# Mutating a nanobody against a Paenibacillus dipeptidyl aminopeptidase

The target is a Paenibacillus dipeptidyl aminopeptidase, possibly just one domain of it: MECIVHFEVVHHGTDEIAKLRGLVMTPDKEKPTVDDMQEMLRMMGYEVHCTDEAALRFEPDRAGTDVEEIRIKKVDMGEEVYTPDMQLRAIAEQLMSKPNRSI

The starting nanobody, numbered sequentially along the chain: QVQLVESGGGLVQAGGSLRLSCAASGRTFSIAITGWFRQAPGKEREFVAAINGNGGRTYYADSVKGRFTISRDNAKNTVYLQMNSLKPEDTAVYYCAASTLFFLRTYDEDRYDYWGQGTQVTVSS

Predicted structure:
């Protein structure tokens, strides 16, 4: 199924936030995992890793990049949409699976 | 909220070169992918090349691979198509297209939301 991942890129030294979207293909009715989102971000050229699985926040793998942070804002799965919540880690863990997935 | 303007088309002899430009304006920070398509008279529009993402990963149709190079200048919000070793079969109207959605099937023209007006490229024998 087609999942549209909405995310924000925060850059050092600016107050503007880049608002972007990426396509993630999942098995039917399965939500994108943290690994799926990380792979999408890396295919887009962002070398980042997840630092907060509940909030779906990502930080650069190395210092000295212009990227400060990437924030997943929502995932649109057609009629089903979910938003990360920093206080609901257990719910976010249910959203993470490890089947074969593609972008 | 994104506008695209192509330039750099013209008449060139076979074996020659041209560089096309696609200048973007508006909400350019939202662009995830920019592509080039072309349409010859009496033919369907076909994919030529695309550039996506922050690192600028590039994609090419088999018919242009090794001859055409897509590139991007983020400071100018402009994407270029360098066309070398041009052939008469490259004659077409060339369109710049953009999407705010990142996707891997870059040849899928239906996912591109914004289109330029096109620029004519004519390659004489």

All structures and binding effects here are computed predictions rather than measurements.

1. Variant F29L/S30D shows a predicted gain in affinity over the start. The original CDR1 residues only graze target positions 18 to 20. Now L29 rests against the target's E16 and A18, while D30 lies against its K19 and hydrogen-bonds to that residue's backbone. The binder's R27 and T100 also gain hydrogen bonds to the target backbone, though L101 leaves target I4. CDR1 seems better seated along the strand, and the pair becomes the baseline.

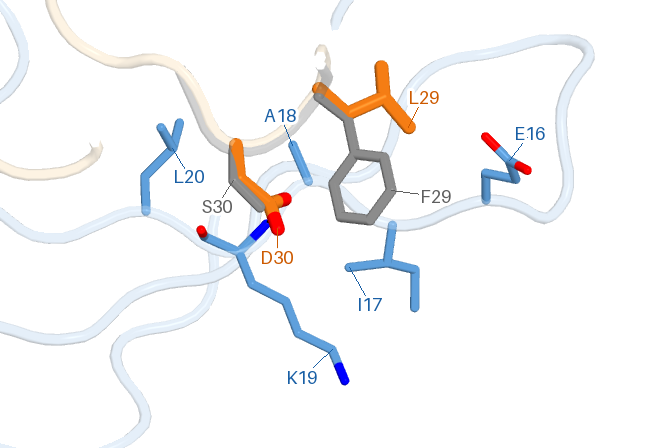
F29L/S30D beside target residues E16 to L20, with the old binder overlaid on the new pose, old side chains gray, new ones orange and target residues blue. The close-ups each come from a single predicted structure, whose polar contacts are dashed; only those that persist from model to model count as bonds in the text.

2. With L29M/F103W, predicted binding weakens. Methionine in CDR1 meets the same target E16 and A18 as leucine, and tryptophan in CDR3 leans on target L23, which phenylalanine only brushes. These contacts don't explain the loss, and the baseline stays.

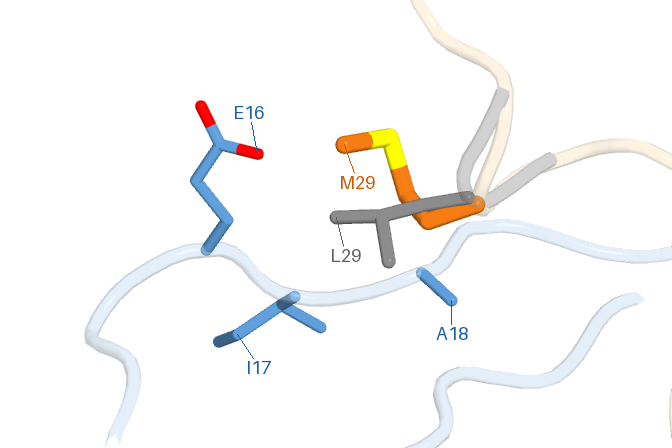
L29M next to target E16, I17 and A18.

3. L101T/F103G seems to hurt binding badly in the model, leaving no reliable docked arrangement. In the baseline, L101 covers the target's R21 and G22. Shrinking it and stripping the ring from position 103 removes much of CDR3's hydrophobic surface, and glycine may also loosen the loop.

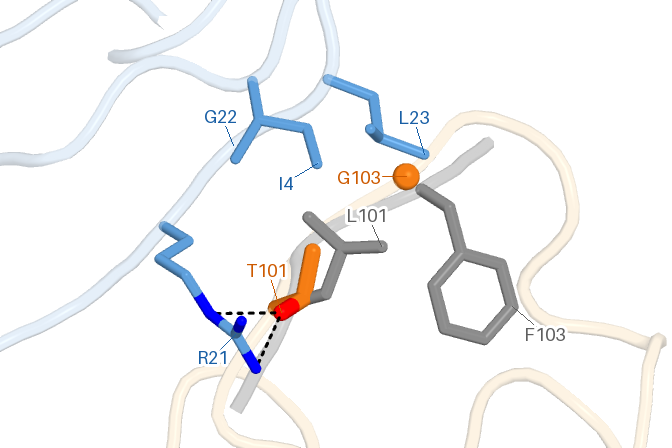
L101T/F103G with target I4, R21, G22 and L23.

4. L29V/T100W: predicted binding deteriorates sharply versus the baseline, and the model cannot place the binder with confidence. T100 holds the target's R21 through a backbone-to-backbone hydrogen bond and one additional bond. Tryptophan may be too bulky there, while valine may fall short of the target's E16 and A18.

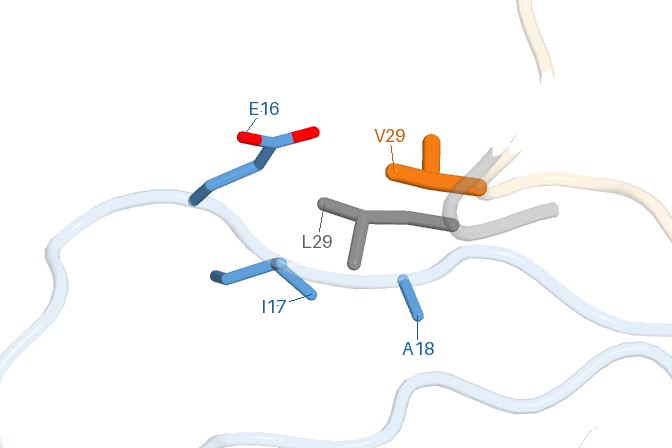
L29V near target E16, I17 and A18.

5. When introduced into this binder, D30N/R111Q is predicted to impair binding severely. No dependable pose emerges. Both mutations remove a charge: D30 sits against the target's K19, and R111 in CDR3 forms a salt bridge with its E2. The neutral amides can hydrogen-bond but cannot form ion pairs, a plausible reason for the loss.

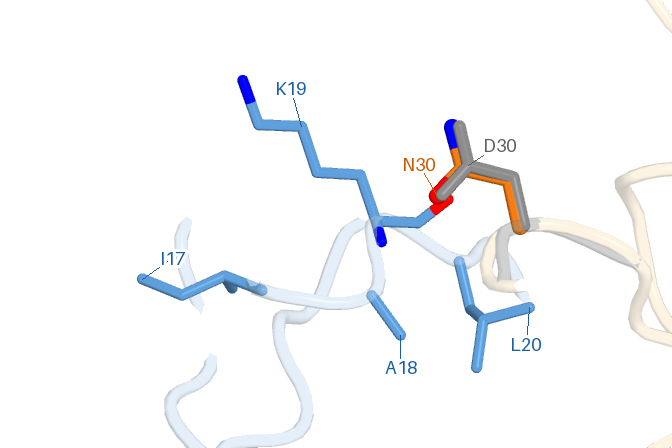
D30N overlaid on the baseline pose, with target I17 to L20.

6. Variant N54M/T100I shows a large predicted loss in affinity. In CDR2, methionine keeps asparagine's contact with target Y46 but drops the hydrogen bond to the backbone of target G45. Isoleucine at 100 touches target R21 without either of threonine's hydrogen bonds. Nonpolar contact appears to be a poor substitute at one or both sites.

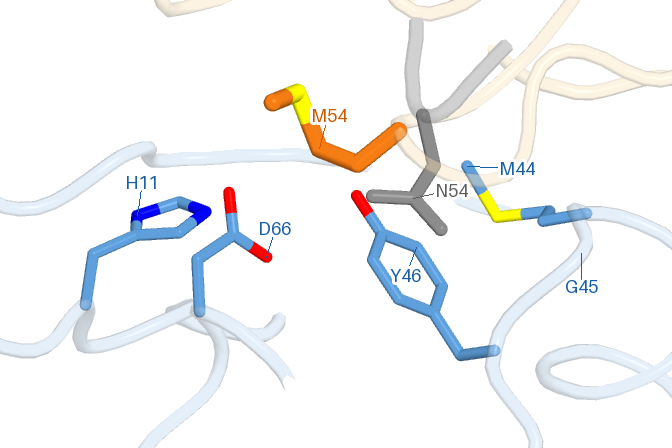
N54M among target H11, M44, G45, Y46 and D66.

7. With I31R/F102I, predicted binding weakens greatly, and the binder's placement becomes uncertain. I31 hardly reaches target L20, but F102 is central: its backbone pairs with the target's R21 and L23 while its ring lies on M43 and M44 of the target helix. A branched isoleucine may not fill that space, although the new CDR1 charge could also contribute.

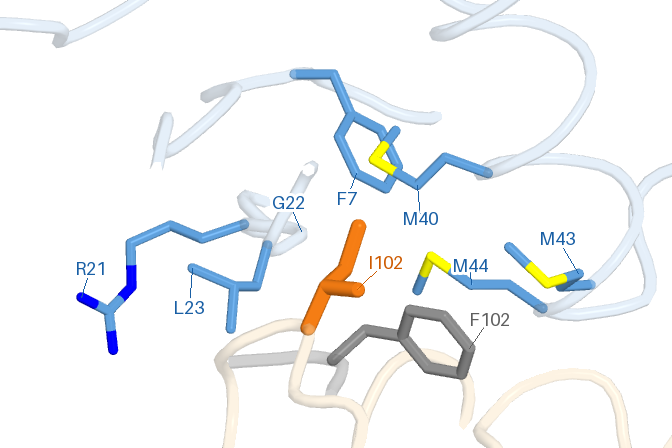
F102I overlaid on the baseline pose, with target R21 to L23, M43, M44 and nearby residues.

8. A32L seems to hurt predicted binding. Alanine skims the target's L20, R21 and M44. Leucine makes firmer contact with that methionine, and the binder's N54 gains a backbone bond to it. But R27 loses its bond to target I17, and L29 lifts off target E16 and A18. The extra bulk probably pries CDR1 away, so alanine stays.

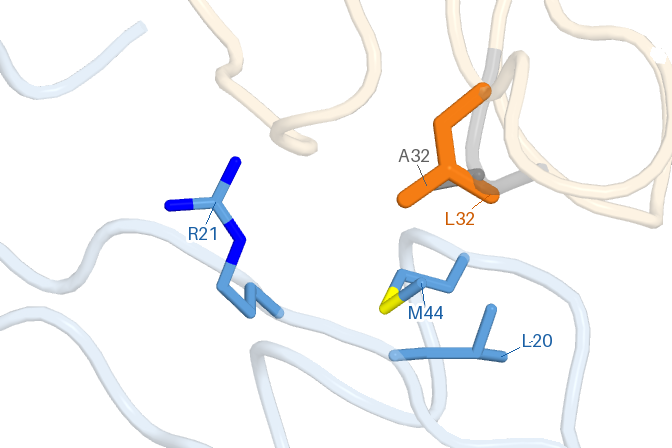
A32L with target L20, R21 and M44.

9. T100S: predicted binding improves over the baseline. Serine keeps both hydrogen bonds to the target's R21, so the contacts alone don't account for the gain. A small hydroxyl side chain may simply fit best here, consistent with the losses in variants carrying tryptophan or isoleucine. S100 joins the baseline.

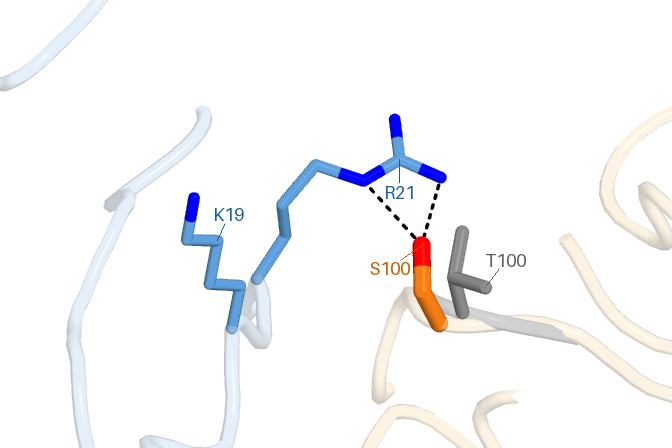
T100S beside target K19 and R21.

10. In this binder, N52T/F103V is predicted to impair binding. N52 in CDR2 bonds to the backbone of target M43, whereas threonine bonds to and rests on target M44. Valine still touches target L23, but the pose shifts and L101 loses its own contact there. New bonds from the binder's R57 and Y59 to the target's R42 and M43 backbones apparently do not compensate.

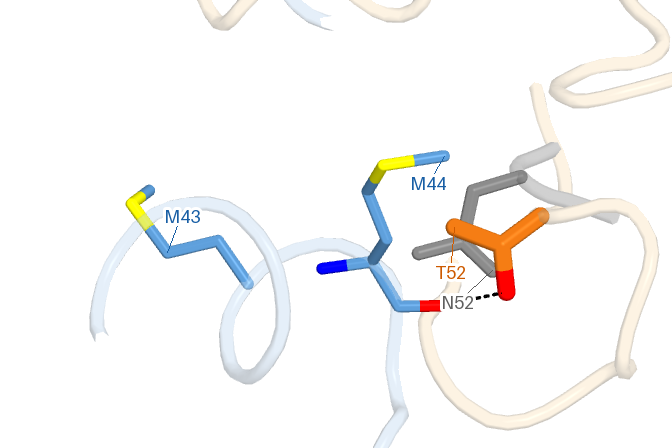
N52T with target M43 and M44.

11. Variant N52R/R111P shows a steep predicted drop in affinity. Arginine at 52 keeps the bond to target M43 and adds contact with target M44. Proline, however, gives up the salt bridge to target E2 and may distort CDR3. The binder's R57 and L101 also slip off target M43 and L23, respectively.

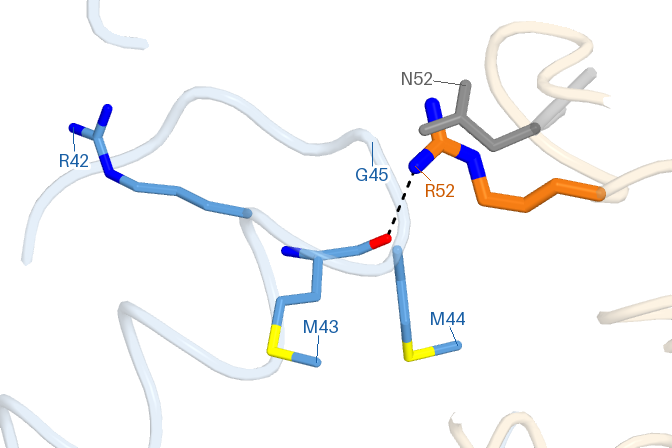
N52R alongside target R42 to G45.

12. With D113S, predicted binding weakens. This CDR3 aspartate forms a salt bridge with the target's R21, and serine finds no lasting partner. As a lone mutation, it gives good evidence that the negative charge is useful, so D113 stays.

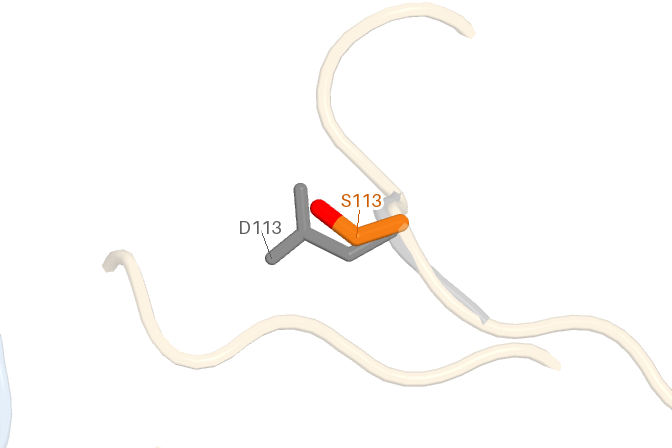
D113S with the old binder overlaid on the new pose and no target residue near enough to draw.

13. L29P/R111L seems to hurt predicted binding badly. Proline preserves the contacts with target E16 and A18, and the binder's R27 gains a salt bridge to that glutamate. Leucine at 111, though, cannot pair with target E2. Losing that bridge is the likelier cause, echoing the glutamine and proline variants at 111.

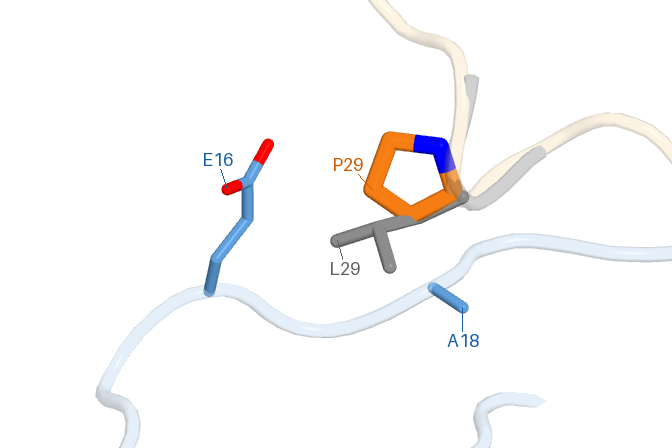
L29P against target E16 and A18.

14. I31P/S100R: predicted binding falls far below the baseline, with no trustworthy pose. Arginine puts a long, positive side chain where serine bonds to the target's R21, inviting crowding and repulsion. Proline replaces a residue with little target contact, but could bend CDR1.

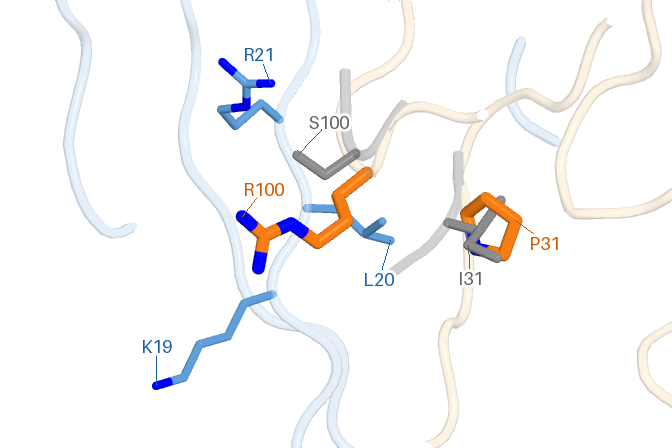
I31P/S100R overlaid on the baseline pose, with target K19, L20 and R21.

15. When introduced into this binder, G53R/G55S is predicted to improve binding. Neither glycine nor arginine at 53 makes a steady target contact, and S55 keeps glycine's backbone bond to target M44. Between them, N54 gains a bond to the same methionine's backbone, while R57 leaves target M43. Replacing two glycines may steady CDR2, though their effects can't be separated. Both enter the baseline.

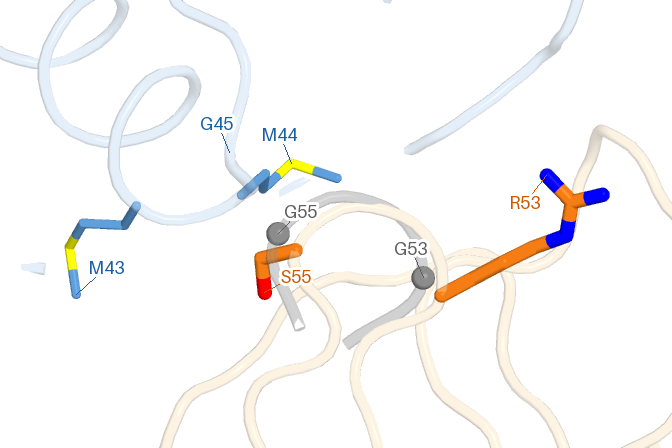
G53R/G55S near target M43, M44 and G45.

16. Variant S55A/D113F shows a large predicted loss in affinity. With alanine at 55, both that residue and N54 lose their bonds to target M44. Phenylalanine abandons the salt bridge to target R21, and L101 loses touch with target I4. Weakening CDR2 and CDR3 together may explain why this costs more than D113S.

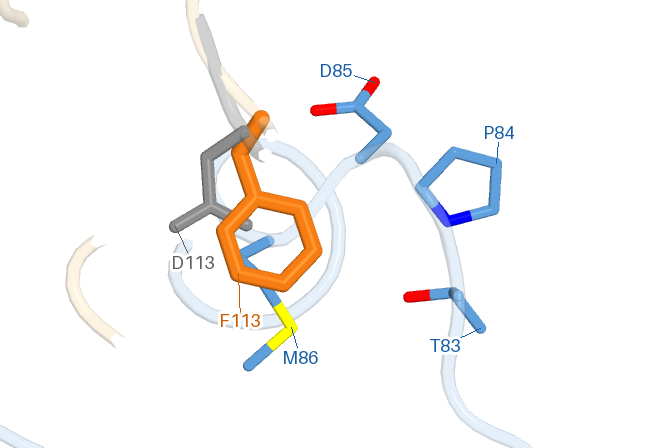
D113F with the old binder overlaid on the new pose, showing target T83 to M86.

17. With N52M/D113E, predicted binding holds roughly steady. Glutamate maintains the salt bridge to target R21, suggesting that charge matters more than length. N52 by now only grazes target M44, and methionine makes no stable contact. S55 loses its backbone bond to the target with little apparent net cost. The baseline is kept.

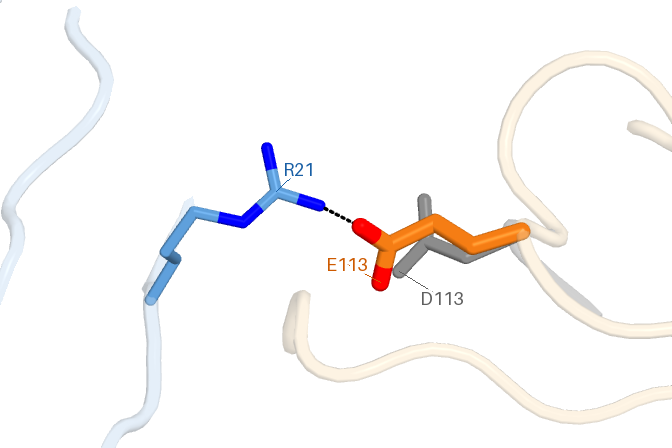
D113E beside target R21.

The best design is F29L/S30D/G53R/G55S/T100S, with a confidently modelled interface and far better predicted binding than the start.

Its sequence: QVQLVESGGGLVQAGGSLRLSCAASGRTLDIAITGWFRQAPGKEREFVAAINRNSGRTYYADSVKGRFTISRDNAKNTVYLQMNSLKPEDTAVYYCAASSLFFLRTYDEDRYDYWGQGTQVTVSS

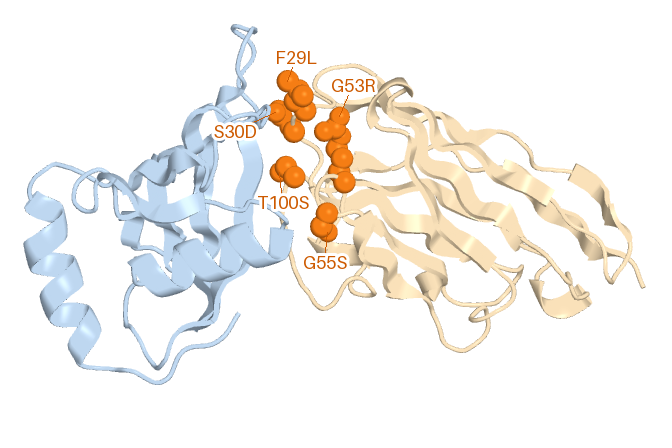
The final complex, with the target pale blue, the binder pale orange and the mutated side chains as orange spheres.

The predictions favor a binder that follows the target's K19 to L23 strand and covers M43 and M44 on the helix. CDR3 carries the core, with a small hydroxyl residue, preferably serine, at 100 and hydrophobic side chains from 101 to 104, including the F102 ring. Two charge pairs support it: R111 with target E2, and an acidic residue at 113 with target R21.

In CDR1, the predictions favor R27 bonding to the target backbone, leucine at 29, aspartate at 30 and a small residue at 32. In CDR2, they favor the R53/S55 pair around a polar N54 that bonds to the backbone of target M44 and G45. They argue against bulk at 32 or 100, stripping CDR3's hydrophobic side chains and removing either charge pair, though many of those mutations appear only in combination.